The target was a nucleoside phosphorylase domain-containing protein from Orbiliaceae, possibly a single domain of it.

Target sequence: MSANIPTTHGRSQPSGTNKPVTGSQNTLLEPSEDGYSIGWICALKEEYAAAHTMLDFVFSGPGTSKKRDDNLYAFGKIYGHNVVITCLPDGEYGTNCAASVAKDMIRSFPALRFTLMVGIGKGAPTRENDVRLGDVVVSTPRGTLGGVVQLDFVRRLRIEGRAYDQRIGFLSPSPRVLRAAQQEVRRRYDDPGLPDRVAANIERMTRQDFKRPAQDRLYRADYEHEGGSNCDNCNPDKLEDWNQQPRLTNRVVGVHYGMIGSSNSLIERTEEREMYARDPDLKILCFETEAAGLMNTYPCLVIRGICDYSDSHKNDDWHKYAALSAAAYTRELLSAVRPEQADNQKVWTGIREDGKYVGYQ

Starting binder: GDLFDLSEEQLISQALQNFALLKFHYRHQGLTIKQMDEIIDEYVEELKKNFSNPENVEAAEEALREAMKEFKKENGLKDDD

Predicted starting complex, target first:
Amino acid sequence: MSANIPTTHGRSQPSGTNKPVTGSQNTLLEPSEDGYSIGWICALKEEYAAAHTMLDFVFSGPGTSKKRDDNLYAFGKIYGHNVVITCLPDGEYGTNCAASVAKDMIRSFPALRFTLMVGIGKGAPTRENDVRLGDVVVSTPRGTLGGVVQLDFVRRLRIEGRAYDQRIGFLSPSPRVLRAAQQEVRRRYDDPGLPDRVAANIERMTRQDFKRPAQDRLYRADYEHEGGSNCDNCNPDKLEDWNQQPRLTNRVVGVHYGMIGSSNSLIERTEEREMYARDPDLKILCFETEAAGLMNTYPCLVIRGICDYSDSHKNDDWHKYAALSAAAYTRELLSAVRPEQADNQKVWTGIREDGKYVGYQ
Amino acid sequence: GDLFDLSEEQLISQALQNFALLKFHYRHQGLTIKQMDEIIDEYVEELKKNFSNPENVEAAEEALREAMKEFKKENGLKDDD
């Protein structure tokens, strides 16, 4: 009997030597520009590095560039999906740059069915929603809310008591195929008898600077940072007791589904964080700064690894691990999306010939 | 504005999401009922400018007005501040 890994055509010679017959030539053929169905958008270099480690195969990419697309892309396959990954240029940031990068990507890869915004965010924990550093927050509709709330809408109105600079926008709910995949991932993750596949995906990263940090410190809302570059000198008696308790789950990171606040300005005051997190209508789980830039440009699912608690306490140590946990969850999510389901989504063309936004056609 | 419009359901959803933010600012940031009414009026005018289907804009305005009426009732308020 042959020791070969069978293929559908698994022919083997009846001899003492086995030469595997593989379909690797067929799986190594790179798709054209029209063969990429999933866009993966990063803002930071560590987010891009984490995303890259989730690829099963790395492709060189199409041989020709579209005019007026200066973006750098990584190309590859995750399970049965052909994925194009992009990152904002070094030194560029914010909602305008994110919108520009997305427009160019959509023009260059016209068969994209949906996008994923995968990166870090700033947590808004409560006792009821025990979001911890390294945990993942996934944008999820609730009631009339679409999963992402543009926080800047009313802040602009309060500057002069007028609405002259309102930004009318709508971040579409995630595609139905992604919401279905979330239900299956959630079923798997909630069953403590099943393996922690997000943890397995985290282990794909071999760089030591992406290892989980040792200290997760959430301070009480009335306690400000004492100074210095980290909180090693902050009063440990001011830590939130419930955050310091062991979790009820055996998972390496928590995954939380709900509202993400999107704003051009960072939330840095603990009082403001608490107001958003505890508001009975909003119940914001985390904050980030890019999704508002894609308002009405392209529908996306927003996935954020938590790197700090939106307060005065410095904790830059979690940026890399949080980026990795977000990417690791995203790979698990894609394992629950069949390639035919991804191909069944309508093509979003976000931009008309005249450069104006469009919705689904 | 764009020549293509959001669906009725999308536009209602966006309007009610913005209303949730108005309620947040009323609760926590000193926004008054009078200011909320003014912002709603201005927001409806922006919808008319940016979306060409008057039935969809009317549906969103109706949803906002009903939400504001219910909010005033929940807070023991009438049509004034």

Every structure and binding effect described here was predicted by computation, not measured.

Predicted binding of the first candidate, given Asp2Glu, Asn18Thr, His28Phe and Glu42Lys, dropped, so the starting binder remained the current lead. In the binder's first helix, Asn18 had rested against target Phe153, but Thr18 found no stable partner. Phe28 kept the contact with target Met275, while Glu2 and Lys42 added little. The binder shifted and its Tyr43 also left target Phe153, suggesting that uncovering this ring was costly.

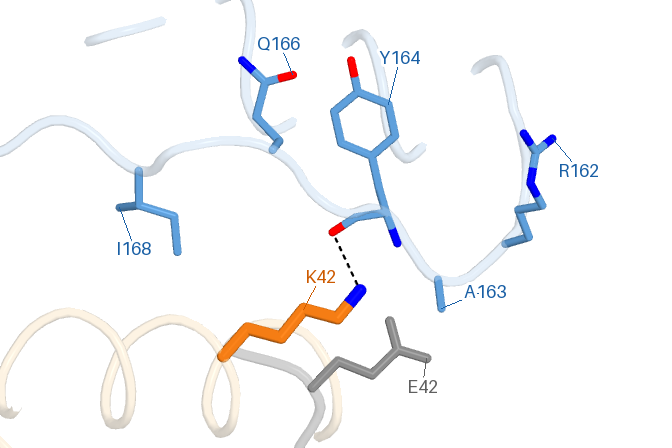
Glu42Lys near target Ala163, Tyr164 and Ile168, with the old side chain gray, the new one orange and target residues blue. Only one of the repeated predictions is pictured each time, with dashes for its possible hydrogen bonds; the text goes by what most predictions agree on, which may be fewer bonds.

Against the current lead, the Asp2Lys and Lys23Ile candidate was predicted to bind more weakly. Position 2, in the binder's opening loop, only grazed the target either way. The likelier cause lay in the first helix, where Lys23 had formed a salt bridge with target Asp281 that uncharged isoleucine could not replace.

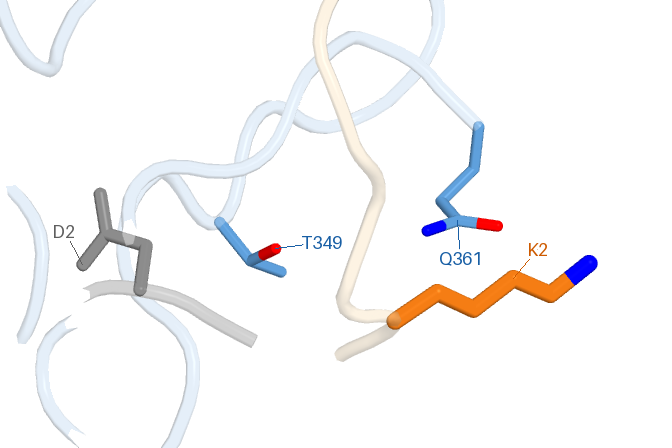
Asp2Lys near target Thr349 and Gln361, with the old binder overlaid on the new pose.

For Phe4Ile with Glu46Leu, the computed effect on binding was favorable, and this candidate became the current lead. Phe4 had only brushed the target, whereas Ile4 settled against target Gln166 and Arg167. In the second helix, Leu46 kept glutamate's contact with target Ile168 and added Leu157, plausibly because a nonpolar side chain suited those greasy neighbors. Binder Glu42 also gained a salt bridge to target Arg158.

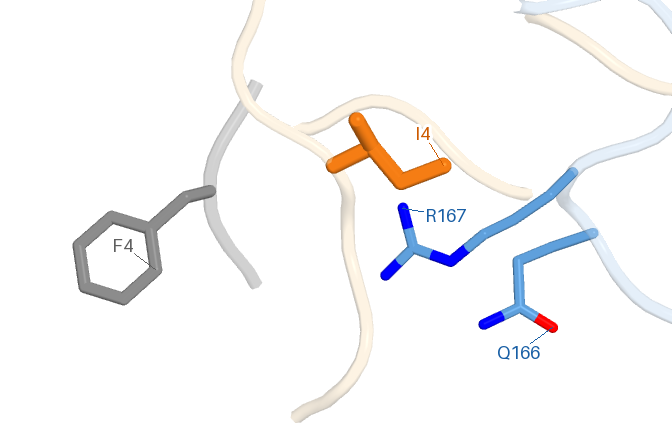
Phe4Ile beside target Gln166 and Arg167, with the old binder overlaid on the new pose.

Gln17Tyr with Glu38Trp seemed, in the model, to hurt binding badly. Binder Gln17, in the first helix, had hydrogen-bonded to the target backbone at Gly146 and Val148. Tyr17 traded those bonds for packing, and Trp38 leaned on target Ile159 and Glu160. The binder moved, losing contacts at its Ser13, Asn18 and Leu21, so the larger rings may have prevented close seating.

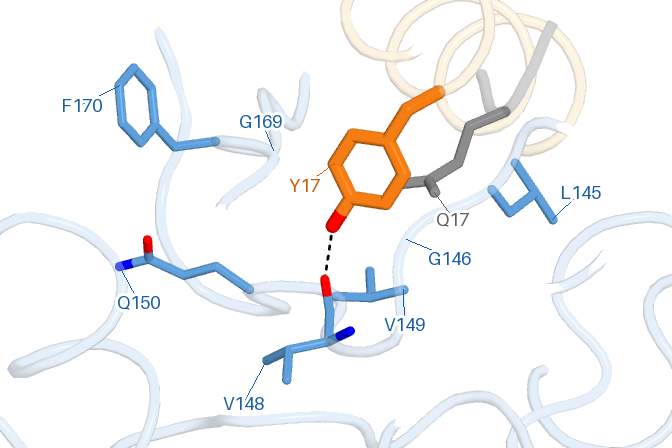
Gln17Tyr among target Leu145, Gly146, Val148, Val149 and Gly169.

Our model estimated that Gln14Trp with Lys23His greatly diminished binding. Trp14, in the first helix, still touched target Phe170, but its hydrogen bond went to the backbone of Gly169, whereas Gln14 had reached Leu171. His23 reduced the salt bridge with target Asp281 to a hydrogen bond. The pose shifted, and binder Asn18 lost its own bond to target Gly169, perhaps displaced by the tryptophan.

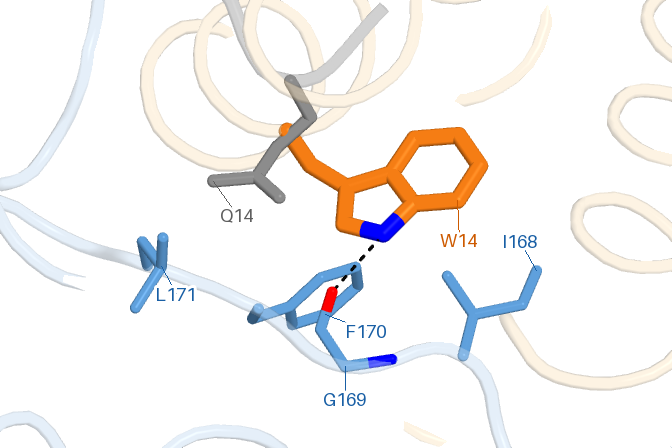
Gln14Trp beside target Ile168, Gly169, Phe170 and Leu171.

With Lys23His, His28Ile, Gln29Met and Asn50Gln, predicted binding fell steeply. The model could not place this candidate reliably, so its contacts offered no explanation. In the current lead, Lys23 had paired with target Asp281, His28 had touched Met275 and Asp279, and Asn50 had touched Gln166, while Gln29 had no steady partner.

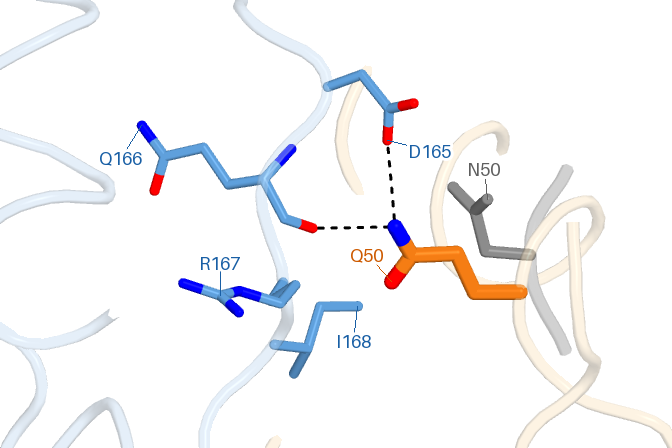
Asn50Gln with target Asp165, Gln166, Arg167 and Ile168.

The Gln29Phe and Ile39Asn candidate bound more weakly than the current lead in the prediction. Phe29, in the loop between the first two helices, found new contacts with target Arg158 and Met275. However, Ile39 in the second helix had lain against target Arg158, and polar Asn39 only skimmed Leu157. Losing that nonpolar support may have caused the accompanying shift, which cost contacts at binder Asn18, Leu21 and His28.

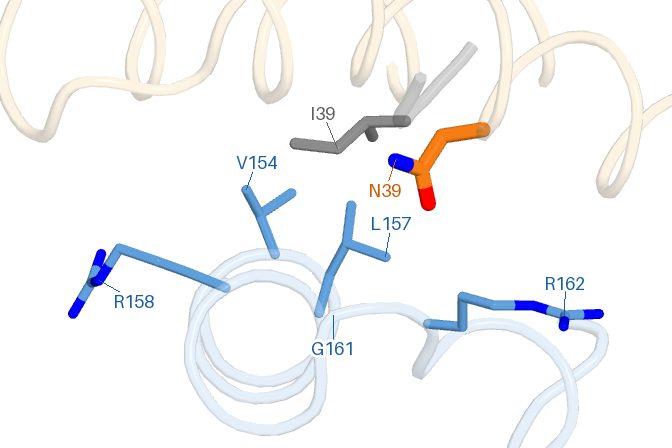
Ile39Asn near target Val154, Leu157 and Arg158.

Asn18Arg, Glu42Arg and Leu46Glu together had an unfavorable predicted effect. Arg18 still met target Phe153 but lacked asparagine's hydrogen bond to the Gly169 backbone. Arg42 gave up the salt bridge with target Arg158, and Glu46 withdrew from target Leu157 and Ile168 as the binder moved. Any of these losses could have mattered.

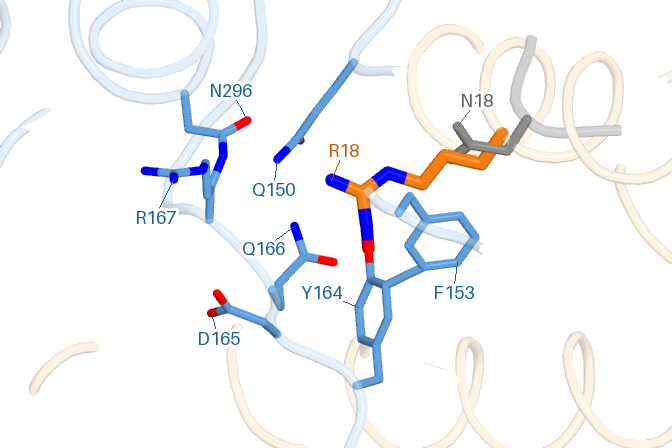
Arg18 of the Asn18Arg change near target Gln150, Phe153 and Gln166.

Gln17Thr, Gln35Glu and Phe51Ile appeared to help modelled binding, and this candidate took over as the current lead. Compact Thr17 kept the hydrogen bond to the target's Gly146 backbone and nestled against Val149, though it lost the bond to Val148. In the second helix, Gln35 had been idle, whereas Glu35 formed a salt bridge with target Arg158. These gains presumably outweighed the looser contact of loop residue Ile51 with target Phe170.

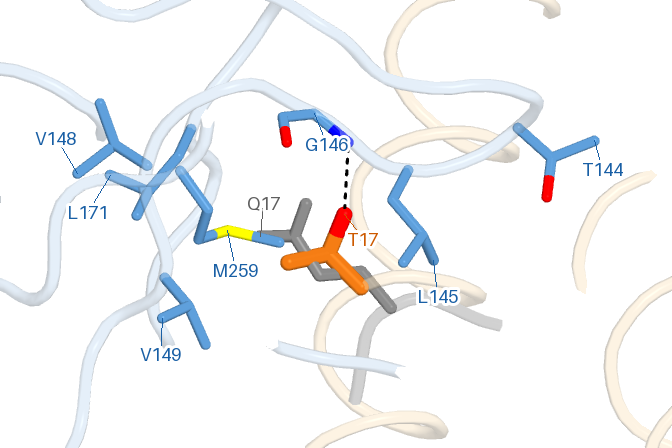
Gln17Thr beside target Leu145, Gly146, Val148 and Val149.

The model estimated that Ile4Leu, Glu42Ala, Leu46Ile and Asn50His boosted binding, making this candidate the current lead. Leu4 touched target Arg167 as well as Phe170. Along the second helix, small Ala42 fitted against target Gly161 and Arg162, and Ile46 engaged Leu157 and Phe170, where leucine had by then made only glancing contacts. His50 kept asparagine's contact with target Gln166, added Arg167 and Phe170, and hydrogen-bonded to the Asp165 backbone. The helix seemed to fit this target loop more closely, though no single change could be credited.

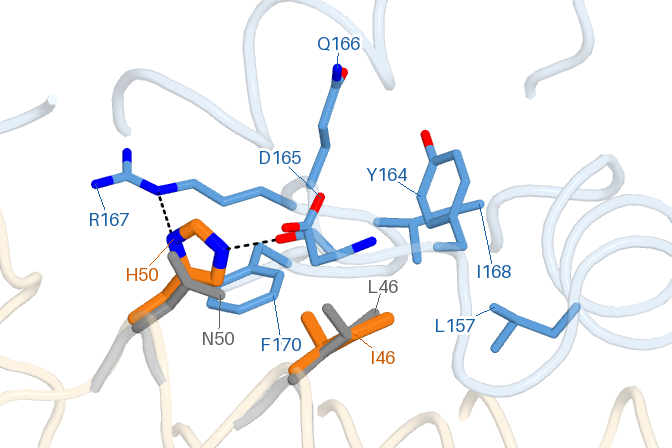
Leu46Ile and Asn50His near target Leu157, Asp165, Gln166, Arg167 and Phe170, with the old binder overlaid on the new pose.

Expected binding, given Gln14Arg, Arg27Leu and Leu47Phe, dropped sharply, and no dependable pose emerged. Gln14 had bonded to the target's Leu171 backbone, Arg27 had formed salt bridges with target Asp279 and Asp281, and Leu47 had lain against target Phe170. Removing a positive charge from that acidic patch was one plausible but untested cause.

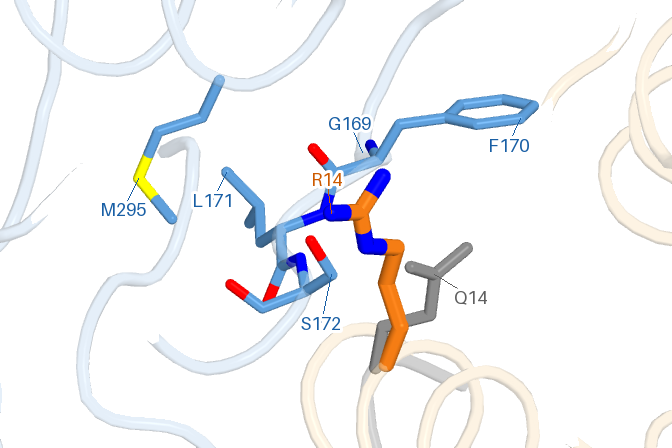
Gln14Arg near target Phe170, Leu171 and Ser172, with the variant overlaid on the earlier design's pose.

The Leu6Met and Ile46Leu candidate and the current lead were predicted to bind about equally, so neither change was kept. Met6, in the opening loop, made firmer contact with target Phe170. Leu46 also touched Phe170, while exchanging target Leu157 for Tyr164 and Asp165. Position 46 apparently accepted either branched nonpolar side chain.

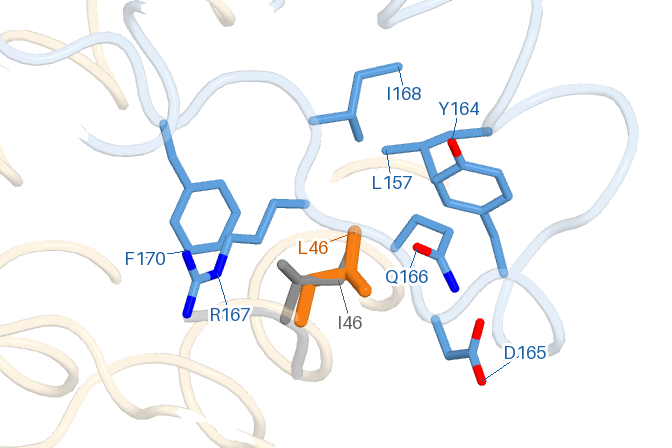
Ile46Leu among target Leu157, Tyr164, Asp165 and Phe170.

For Gln29Phe, Tyr43Phe, Glu45Arg and Leu47Phe, the modelled effect was unfavorable. Phe29 gained a firmer hold on target Met275, while Phe43 and Phe47 preserved contacts with target Phe153 and Phe170, respectively. Arg45, in the second helix, paired with target Asp165 but also approached the like charge of Arg162. That repulsion may have contributed, as may the loss of binder Asp2 and Leu4 contacts with target Arg167 and of the Asn18 bond to target Gly169.

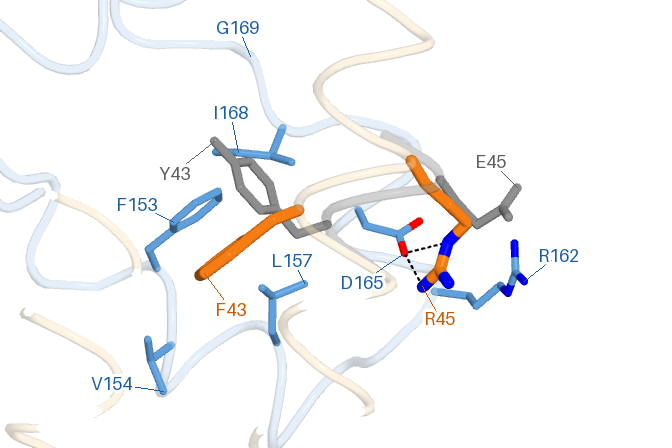
Tyr43Phe and Glu45Arg near target Phe153, Leu157, Arg162 and Asp165.

Leu6Tyr with Leu22Asn looked very damaging to predicted binding. Tyr6 lay against target Phe170, which leucine had only grazed. In the first helix, Leu22 had covered target Val154, and polar Asn22 scarcely reached it, a probable loss of hydrophobic packing. Binder Asp41 and Ala42 also lost target Arg162, and His50 lost its backbone bond to target Asp165.

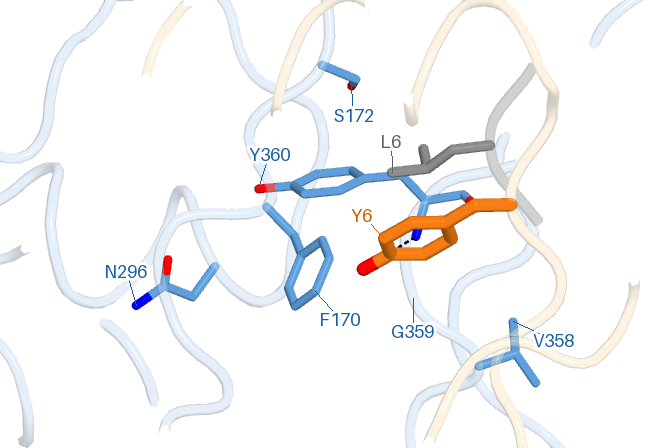
Leu6Tyr near target Phe170, Ser172 and Val358.

By the model's estimate, Asp2Glu, Leu3Lys and Ser13Thr left binding essentially unchanged, and the current lead stayed. The hydrogen bond from position 2 to target Arg167 survived, as it used the binder's backbone, and position 3 remained peripheral. Thr13, in the first helix, exchanged serine's bond to the target's Thr144 backbone for contact with Leu145, suggesting that this bond was replaceable.

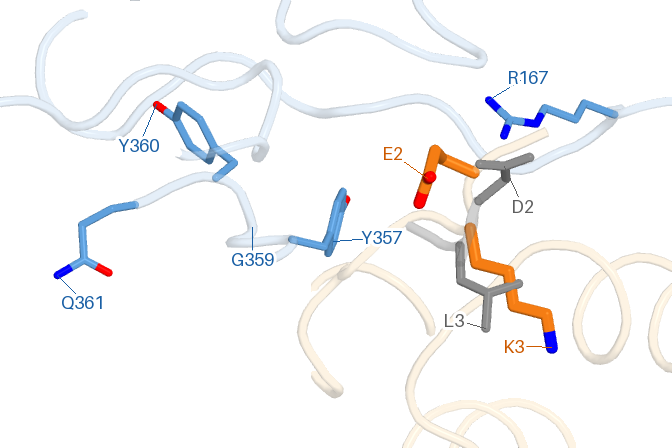
Asp2Glu and Leu3Lys near target Arg167, Tyr357 and Gln361.

Given Ser13Asn and Ile46His, computed binding fell a long way. Asn13 lost the bond to target Thr144 without gaining firm packing. His46 hydrogen-bonded to the target backbone at Gln166 and Ile168 and still touched Phe170, but left Leu157. Binder Gly30, Leu31 and Asp41 also lost contacts, so the more polar ring may have unsettled the second helix and the loop before it.

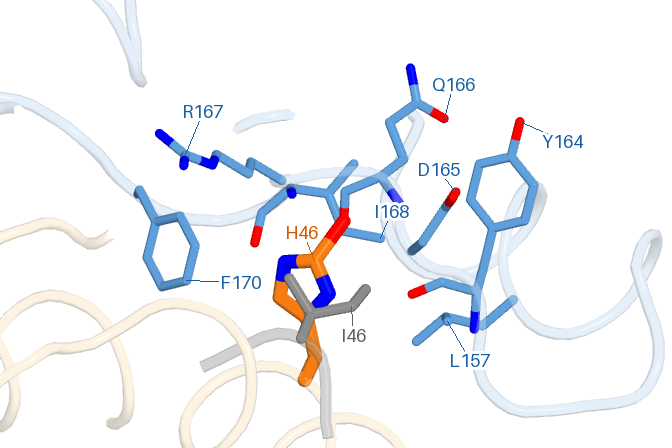
Ile46His among target Leu157, Gln166, Ile168 and Phe170.

The best design overall was the tenth candidate, carrying Phe4Leu, Gln17Thr, Gln35Glu, Glu42Ala, Glu46Ile, Asn50His and Phe51Ile relative to the start. It was predicted to bind far better than the starting binder, with a confidently modelled interface.

Final binder: GDLLDLSEEQLISQALTNFALLKFHYRHQGLTIKEMDEIIDAYVEILKKHISNPENVEAAEEALREAMKEFKKENGLKDDD

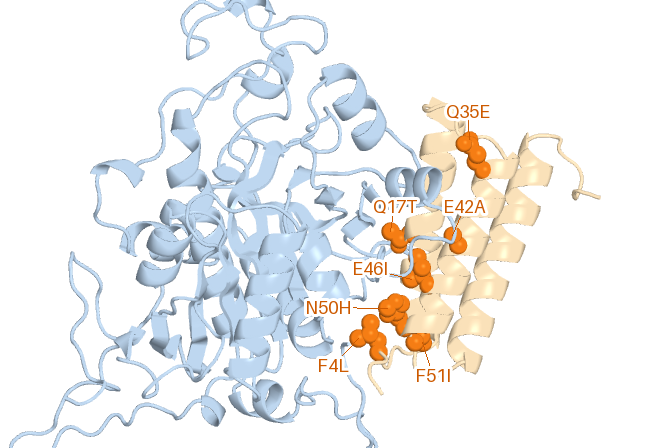
The whole final complex, with the target pale blue, the binder pale orange and side chains that differ from the start as orange spheres.

Since changes always came in groups, the preferences at single positions were inferences. The predictions favored nonpolar cover for the target's Val149, Phe153, Val154, Leu157 and Phe170, supplied by binder Leu21, Leu22, Ile39, Tyr43, Leu47, and isoleucine or leucine at positions 4 and 46. Binder Phe24, never varied, covered target Met275, Tyr276 and Leu282. Against the target's exposed backbone, they favored modest polar side chains at binder Gln14, Thr17 and Asn18, along with His50, and small Ala42 beside target Gly161.

They also favored matched charges: binder Lys23 and Arg27 facing target Asp279 and Asp281, Glu35 facing target Arg158, and Asp41 facing target Arg162. The changes to avoid, by these predictions, were bulky residues at binder positions 14 and 17, replacement of Asn18, polar residues at 22, 39 or 46, positive charges at 42 or 45, and loss of the positive charge at 23 or 27.